Client: Which surface of the target, a DUF3489 domain-containing protein, does my antibody Fv cover? Here are the sequences.

Target: MPPRNPTQDELLALLDKLPCGGTAQELVTGLACSGTKLKQLLVPLIVAGEVFSEPIRHPATGKPTNVFKRKRND

Starting design: VH: EVQLVQSGAEVKKPGASVKVSCKASGYNVTLYDLSWVRQAPGQRLEWMGYIDFGDGDAKYNEKFTGRVTITRDTSASTAYMELSSLRSEDTAVYYCAREDNLDIRLYGRSFAYWGQGTLVTVSS VL: DIQMTQSPSSLSASVGDRVTITCRASQDISNDLNWYQQKPGKAPKLLLYYAKYLQSGVPSRFSGSGSGTDYTLTISSLQPEDFATYFCQQDRNGTATFGGGTKVEIK

This is the structural model for those sequences.
Amino acid sequence: MPPRNPTQDELLALLDKLPCGGTAQELVTGLACSGTKLKQLLVPLIVAGEVFSEPIRHPATGKPTNVFKRKRND
Amino acid sequence: EVQLVQSGAEVKKPGASVKVSCKASGYNVTLYDLSWVRQAPGQRLEWMGYIDFGDGDAKYNEKFTGRVTITRDTSASTAYMELSSLRSEDTAVYYCAREDNLDIRLYGRSFAYWGQGTLVTVSS
Amino acid sequence: DIQMTQSPSSLSASVGDRVTITCRASQDISNDLNWYQQKPGKAPKLLLYYAKYLQSGVPSRFSGSGSGTDYTLTISSLQPEDFATYFCQQDRNGTATFGGGTKVEIK
Repeated sequence: MPPRNPTQDELLALLDKLPCGGTAQELVTGLACSGTKLKQLLVPLIVAGEVFSEPIRHPATGKPTNVFKRKRND
Repeated sequence: EVQLVQSGAEVKKPGASVKVSCKASGYNVTLYDLSWVRQAPGQRLEWMGYIDFGDGDAKYNEKFTGRVTITRDTSASTAYMELSSLRSEDTAVYYCAREDNLDIRLYGRSFAYWGQGTLVTVSS
Repeated sequence: DIQMTQSPSSLSASVGDRVTITCRASQDISNDLNWYQQKPGKAPKLLLYYAKYLQSGVPSRFSGSGSGTDYTLTISSLQPEDFATYFCQQDRNGTATFGGGTKVEIK
């Protein structure tokens, strides 16, 4: 099975389907990519202000984690 | 604003223990881990471990396993680091530090917020 | 543990100089590298994260580059307040490790 190499546009499209945001594991799963690849796509978008992170306690694990959300024009 | 305020300097004899406190304010302490990092004079920083304020779970750098205990009191927003069986090479400034990172979870901590440091001197 | 080797250990420079500090990791850390400035008696200050991104409030004369195992901090025009010790730090595998530091002194 060839490794996936998703684009920033694919990441943004996935985030559009997640109005409450996605954890890193959810995004890795949804894009079928590595955590390293996800970070390469996410960090420039966060720096640009197109994506932001919000700390939460993960509902399944109870541990602190971040959810990532696409900035909305409101 | 995020603030981390640590207890005052300590002077200890070899074989004793020291417990340093770090009071956090300006954020929800249950949403961030708090790390302890030390720096001996003229030496590099050494990460000692972190604690989850919410459940009290702690993880340690294996270099310090058996000698360091990290605890917290959530109602006081205060973390504690206790180092036992002190040696002269444990003379250092001890810092608490909160992660402030773009942590996409699996990797990477950056430390944007630090306490003022606590000097612990171990001498005969 | 991932070892971080910084060079040089110290350097002397004048105001206005370009300063370059390098950091080498013992294995690939895929840009999970941060840079800190530390002045005597003070806690470290985060300058750059993820190899090249400026922390809020950090002047643009600080820049970072590199990939894989080799990373560089550059100060394009050294200012009087930049005389300090600089550290790199990685946290690729959950155990944070720091470089040995580079002391930047007035010539």

Consultant: It covers a helix and the neighboring strands. The light chain meets the helix at target Thr36, Lys39, Val43 and Val47, while the heavy chain meets the strands at Pro55, Ile56, Arg57, Lys63 and Pro64. Numbering runs sequentially along each chain, without an antibody numbering scheme. Every structure and binding effect here is a computed prediction, not an experimental finding.

Client: Each variant is compared with its parent, the best design so far. What does light-chain N93S do?

Consultant: It is expected to enhance affinity. Neither Asn93 nor Ser93, in CDR-L3, makes a lasting contact with the target, so the contacts do not explain the gain. Ser93 is carried forward.

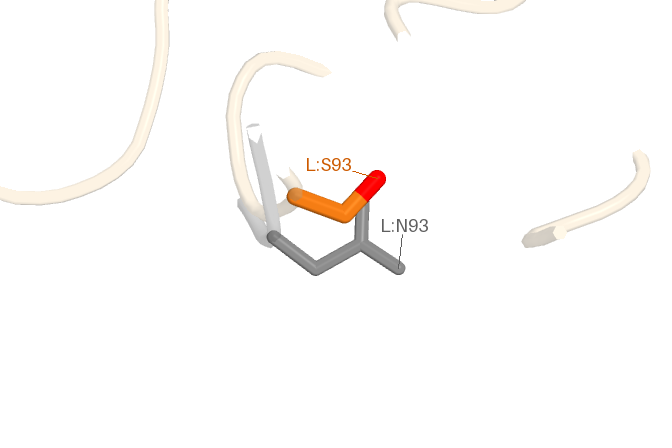
Light-chain N93S has no target residue near enough to draw; in the close-ups, old side chains are gray, new ones orange and target residues blue. Throughout, dashed lines are the polar contacts of just the one model drawn; some don't hold up in repeat predictions, and the text doesn't count them.

Client: What about heavy-chain D55G with light-chain Y53K?

Consultant: The pair is predicted to destabilize the complex severely. In the parent, heavy-chain Asp55 in CDR-H2 forms a salt bridge with target Lys63, and light-chain Tyr53 in CDR-L2 lies against target Val43 and Val47. The variant has no reliable placement on the target. Glycine removes a complementary charge and lysine brings a charge to a hydrophobic patch, so either could be responsible. The parent stays.

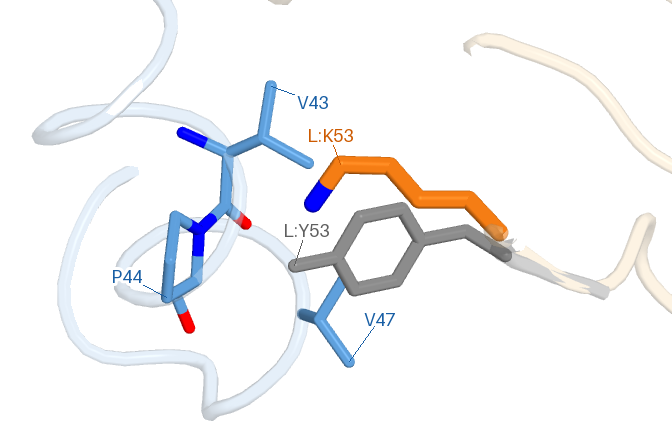
Light-chain Y53K near target Val43, Pro44 and Val47, with the variant laid onto the parent's pose.

Client: And heavy-chain L31I?

Consultant: This variant is predicted to bind far worse. Leu31 in CDR-H1 rests against target Pro55 and Ile56, whereas with isoleucine the binding arrangement becomes uncertain. The two are similarly hydrophobic, but isoleucine branches closer to the backbone, which suggests that shape matters here. Leu31 is kept.

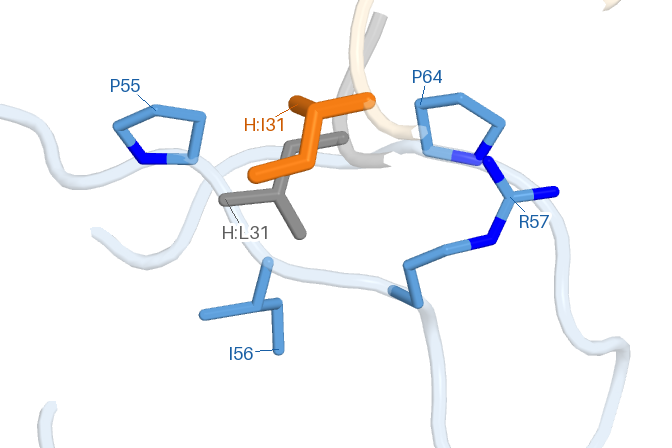
Heavy-chain L31I beside target Pro55, Ile56, Arg57 and Pro64.

Client: How does heavy-chain L31Y fare together with heavy-chain D57E?

Consultant: The combination is expected to reduce affinity. The parent has Leu31 against target Pro55 and Ile56, and Asp57 of CDR-H2 in a salt bridge with target Lys63. No dependable pose emerges for the variant. Tyrosine may be too bulky, or glutamate may carry the same charge too far out, but the effects cannot be separated. Neither mutation is adopted.

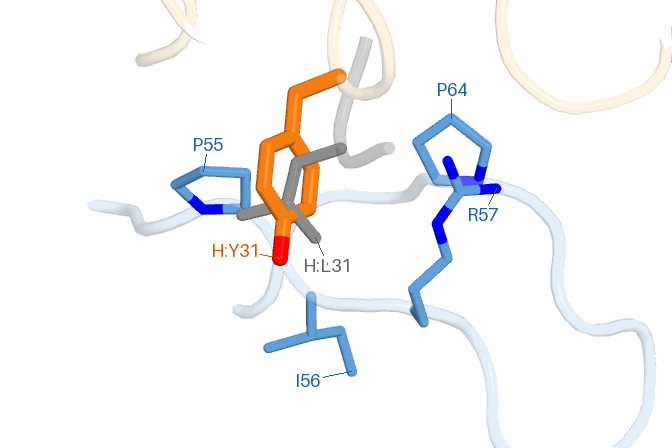
Heavy-chain L31Y beside target Pro55, Ile56, Arg57 and Pro64.

Client: What happens with heavy-chain T30I?

Consultant: It is predicted to be very harmful. Thr30 in CDR-H1 makes a backbone hydrogen bond with target Arg57, and the isoleucine variant cannot be positioned with confidence. A backbone bond could in principle survive a substitution, so I infer that the small, polar threonine helps hold the loop in a suitable shape. Thr30 remains.

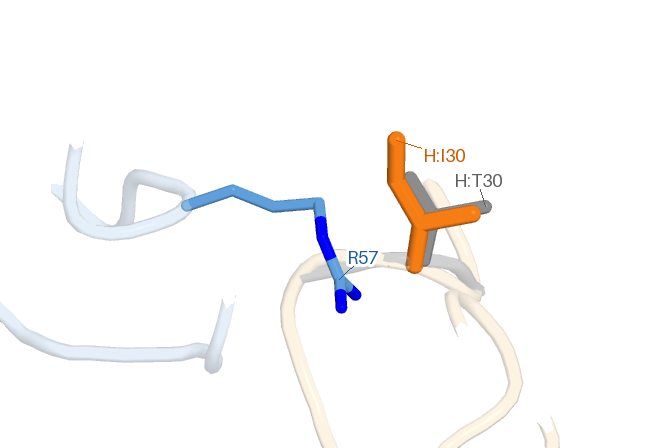
Heavy-chain T30I near target Arg57, with the variant laid onto the parent's pose.

Client: What is the prediction for light-chain Y53D?

Consultant: It is predicted to diminish binding sharply. The Tyr53 ring covers target Val43 and Val47, but with aspartate no convincing complex forms in the model. A short, charged side chain probably covers those valines poorly, and they offer nothing to make up for the water it would shed. The parent is unchanged.

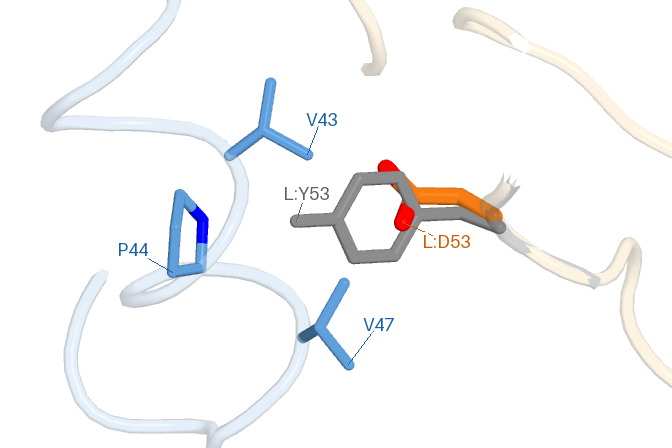
Light-chain Y53D near target Val43, Pro44 and Val47, with the variant laid onto the parent's pose.

Client: And light-chain Y53R?

Consultant: Arginine is expected to reduce affinity greatly. Where tyrosine lies on the two target valines, this variant has no trustworthy pose. Since charges of either sign fare badly, as does the pair containing lysine, the patch seems to favor an uncharged surface. Tyr53 stays.

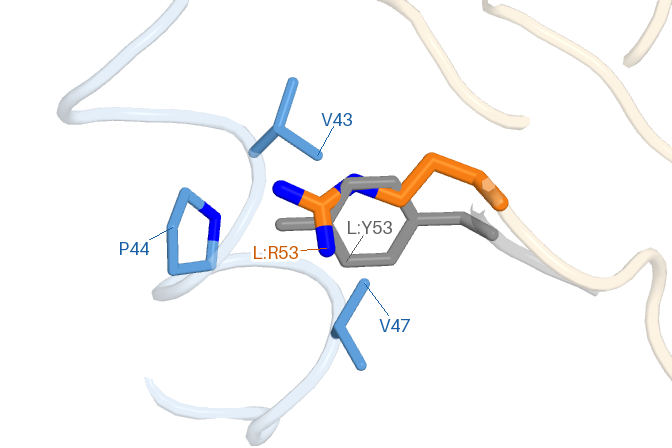
Light-chain Y53R near target Val43, Pro44 and Val47.

Client: What about heavy-chain L31I combined with heavy-chain Y32R?

Consultant: Together they are predicted to be strongly harmful. In the parent, Leu31 and its neighbor Tyr32 both lean on target Pro55, with Leu31 also reaching Ile56; the variant's placement is unresolved. Arginine may be a poor substitute for a ring against proline, but L31I alone already brings a large predicted loss, so this says little about Y32R. Both are dropped.

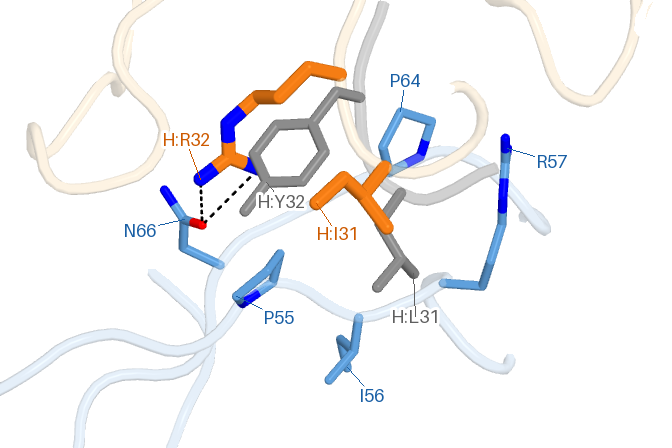
Heavy-chain L31I and Y32R beside target Pro55, Ile56, Arg57, Pro64 and Asn66.

Client: How about heavy-chain N101G with light-chain T95P?

Consultant: This pair is predicted to stabilize the complex. Heavy-chain position 101, in CDR-H3, makes a backbone hydrogen bond to target Ser53 as either asparagine or glycine. Light-chain position 95, in CDR-L3, has no persistent target contact before or after. The contacts therefore leave the gain unexplained. Glycine allows more backbone angles and proline fewer, so loop shape may be involved, though neither can be credited alone. Both join Ser93 in the new parent.

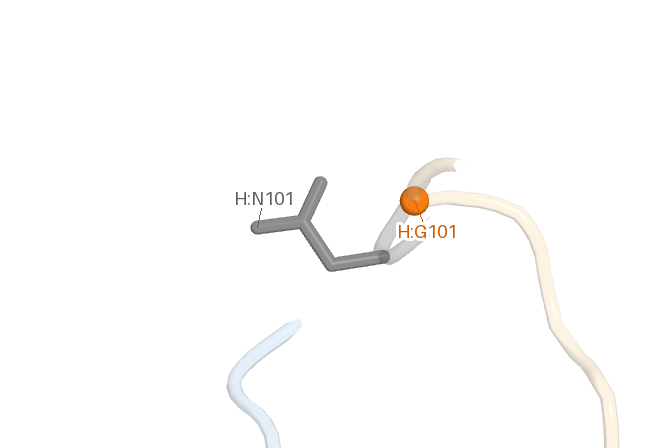
Heavy-chain N101G, with no target residue close enough to draw.

Client: What does heavy-chain R105G do?

Consultant: The variant is predicted to bind worse. Arg105 in CDR-H3 lies along target Pro64 and Thr65, while glycine keeps no regular contact. Arginine's long side chain offers packing surface as well as charge, and losing that surface is a plausible cause. Arg105 is retained.

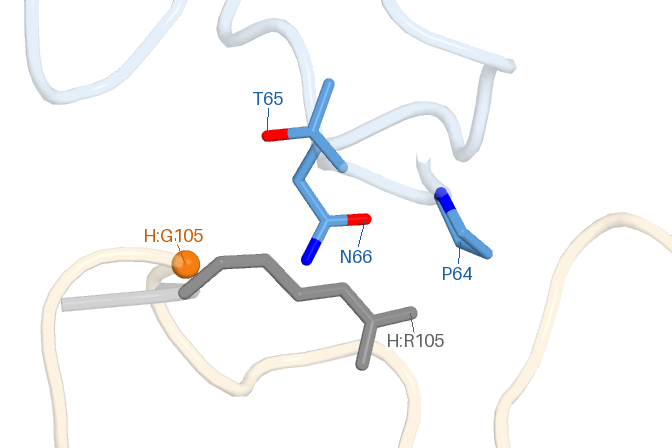
Heavy-chain R105G near target Pro64, Thr65 and Asn66.

Client: And heavy-chain R105N with light-chain R92A?

Consultant: These mutations are predicted to diminish binding. Heavy-chain Asn105 makes a hydrogen bond to target Thr65 in place of arginine's packing against Pro64 and Thr65. In CDR-L3, light-chain Arg92 has a hydrogen bond to target Thr36 that alanine cannot supply. The new bond apparently does not repay the losses, though their shares are unknown. The parent keeps both arginines.

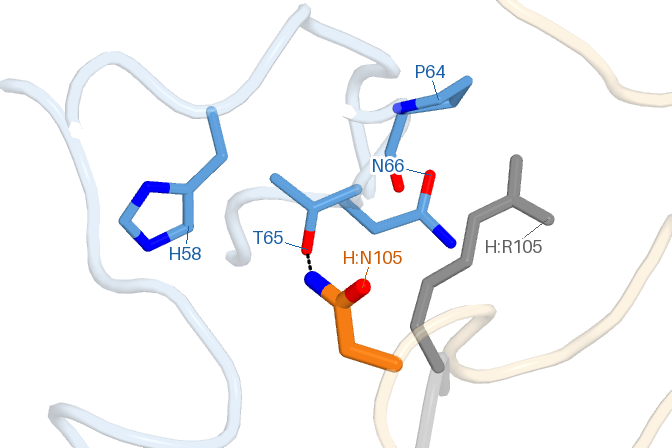
Heavy-chain R105N near target His58, Pro64, Thr65 and Asn66.

Client: What follows from heavy-chain T30Y plus heavy-chain L102Y?

Consultant: A large drop in affinity is expected. The parent has the backbone bond from Thr30 to target Arg57, and Leu102 in CDR-H3 just grazes target Ile46. With the tyrosines, the model settles on no credible pose. Either ring could crowd its surroundings, and T30I already suggests that position 30 is sensitive, so Tyr102 cannot be judged separately. Neither is carried forward.

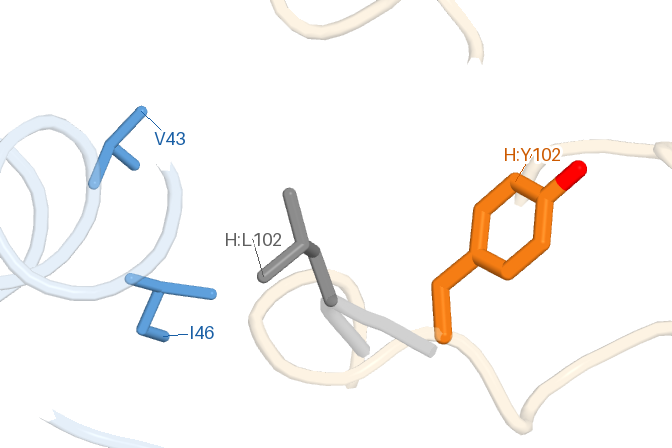
Heavy-chain L102Y near target Val43 and Ile46.

Client: How does heavy-chain R105L compare?

Consultant: It is predicted to destabilize the complex markedly. Instead of lying along target Pro64 and Thr65 as arginine does, leucine sits against Ala24 and Gln25, which points to a shifted binding arrangement. Taken with the glycine and asparagine variants, this suggests that arginine's reach and polar tip suit the original site in a way that hydrophobicity cannot replace. Arg105 stays.

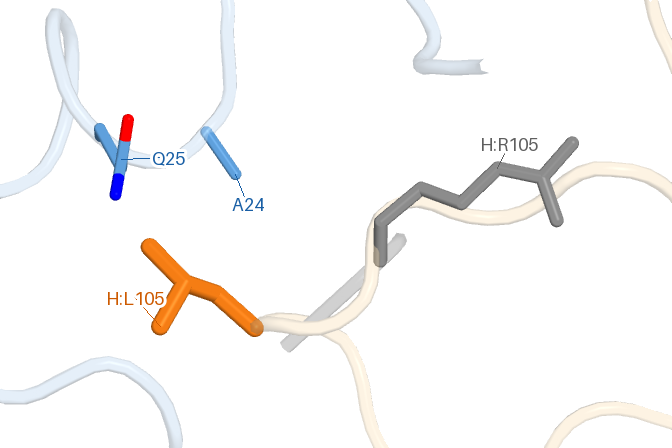
Heavy-chain R105L near target Ala24 and Gln25, with the parent laid onto the variant's pose.

Client: What about light-chain Y50Q?

Consultant: Glutamine is predicted to be highly harmful. Tyr50 in CDR-L2 presses against target Lys39 and Val43, and without it the pose is in doubt. An aromatic ring can cover both a lysine's carbon chain and a valine, which a flexible, polar glutamine probably does poorly. The parent keeps Tyr50.

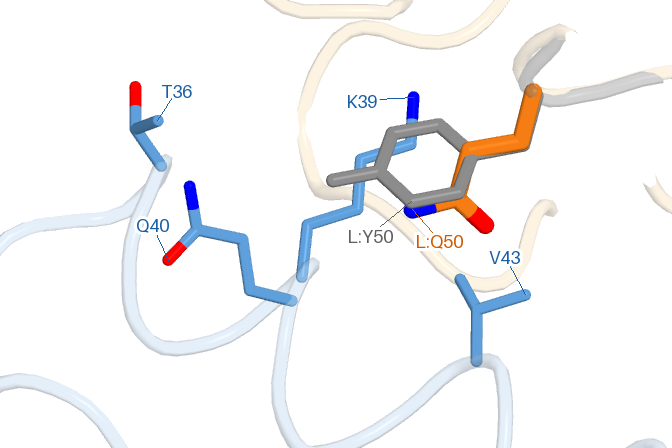
Light-chain Y50Q near target Thr36, Lys39, Gln40 and Val43, with the variant laid onto the parent's pose.

Client: And heavy-chain D52N with heavy-chain I104W?

Consultant: That variant is predicted to bind much worse. Asp52 in CDR-H2 forms salt bridges with target Arg57 and Lys63 and touches Pro64; neutral asparagine keeps only the Pro64 contact. Ile104 in CDR-H3 nestles among target Ala24, Lys39, Leu42 and Phe68, whereas tryptophan meets Ile46 instead, perhaps because it is too large for that hollow. Lost charge pairing and displaced packing could both contribute. The parent stands.

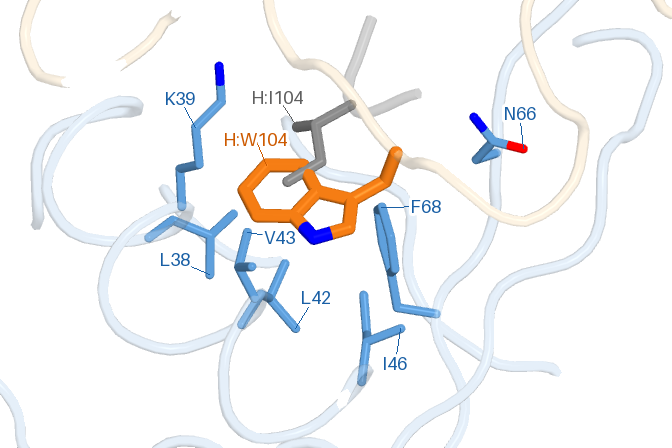
Heavy-chain I104W near target Leu38, Lys39, Leu42, Val43, Ile46, Asn66 and Phe68.

Client: What is expected of heavy-chain D33Y?

Consultant: It is predicted to boost binding substantially. Asp33 in CDR-H1 only brushes target Pro64, while tyrosine makes a full packing contact with it. Aromatic rings stack well against proline, and the aspartate forms no salt bridge with the target, so the likely gain is nonpolar contact at little cost. Tyr33 enters the parent.

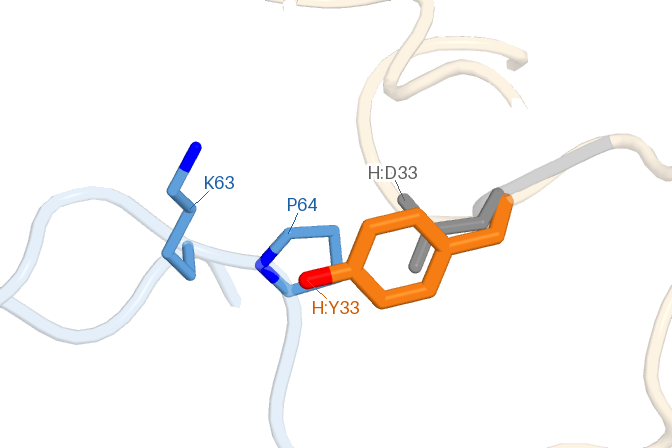
Heavy-chain D33Y beside target Lys63 and Pro64.

Client: What does light-chain Y50I do?

Consultant: It is expected to reduce affinity. Isoleucine keeps tyrosine's contact with target Lys39 but loses the one with Val43. As with glutamine, a smaller side chain seems unable to stand in for a ring that spans both residues. Tyr50 is kept.

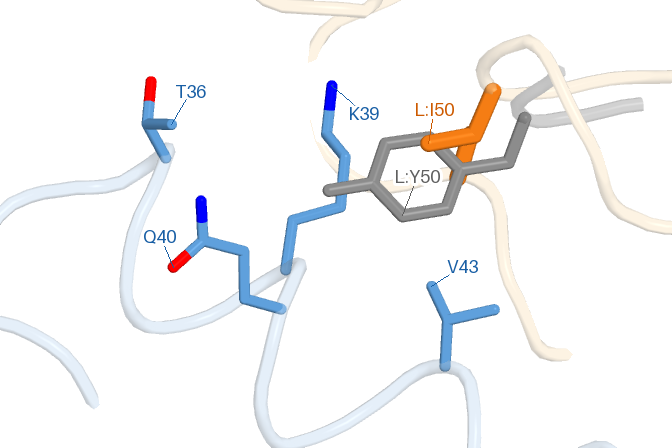
Light-chain Y50I near target Thr36, Lys39, Gln40 and Val43.

Client: Which design is best overall?

Consultant: The one with heavy-chain D33Y and N101G and light-chain N93S and T95P. It is predicted to bind far better than the start, with a confidently modelled interface. In that model, the backbone hydrogen bond of heavy-chain Gly101 goes to target Asn66, and heavy-chain Asp55 pairs with target Arg57 as well as Lys63.

Final design: VH: EVQLVQSGAEVKKPGASVKVSCKASGYNVTLYYLSWVRQAPGQRLEWMGYIDFGDGDAKYNEKFTGRVTITRDTSASTAYMELSSLRSEDTAVYYCAREDGLDIRLYGRSFAYWGQGTLVTVSS VL: DIQMTQSPSSLSASVGDRVTITCRASQDISNDLNWYQQKPGKAPKLLLYYAKYLQSGVPSRFSGSGSGTDYTLTISSLQPEDFATYFCQQDRSGPATFGGGTKVEIK

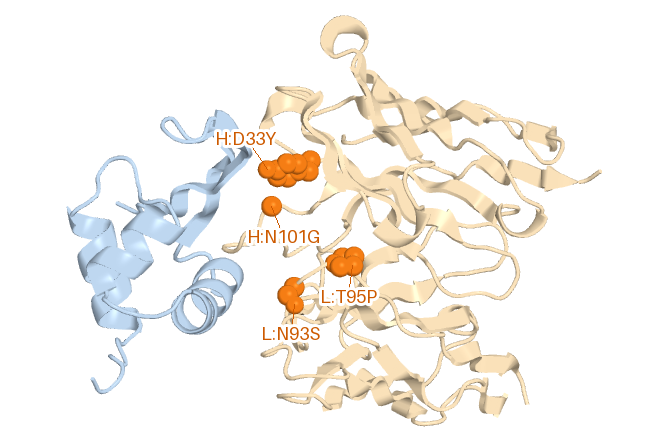
The whole final complex, with the target pale blue, the binder pale orange and the side chains that differ from the start as orange spheres.

Client: So what does this target want from a binder?

Consultant: On the strands, the predictions favor acidic side chains facing target Arg57 and Lys63, supplied by heavy-chain Asp52, Asp55 and Asp57, although these are only changed alongside other mutations. They favor nonpolar packing on the target's prolines: heavy-chain Tyr33 on Pro64, and heavy-chain Leu31 and Tyr32 on Pro55. Heavy-chain position 30 does best with its small threonine and position 105 with its long arginine, while heavy-chain Leu102 and Ile104 provide aliphatic contact with target Ile46 and Phe68.

On the helix, they favor aromatic rings at light-chain positions 50 and 53, covering target Lys39, Val43 and Val47. Alongside these, light-chain Asp32 pairs with target Lys39 and light-chain Arg92 bonds to target Thr36. The predictions argue against charges facing the valines, smaller replacements for light-chain Tyr50, and assuming that a similar side chain will fit, since even isoleucine for heavy-chain Leu31 is expected to cost much affinity.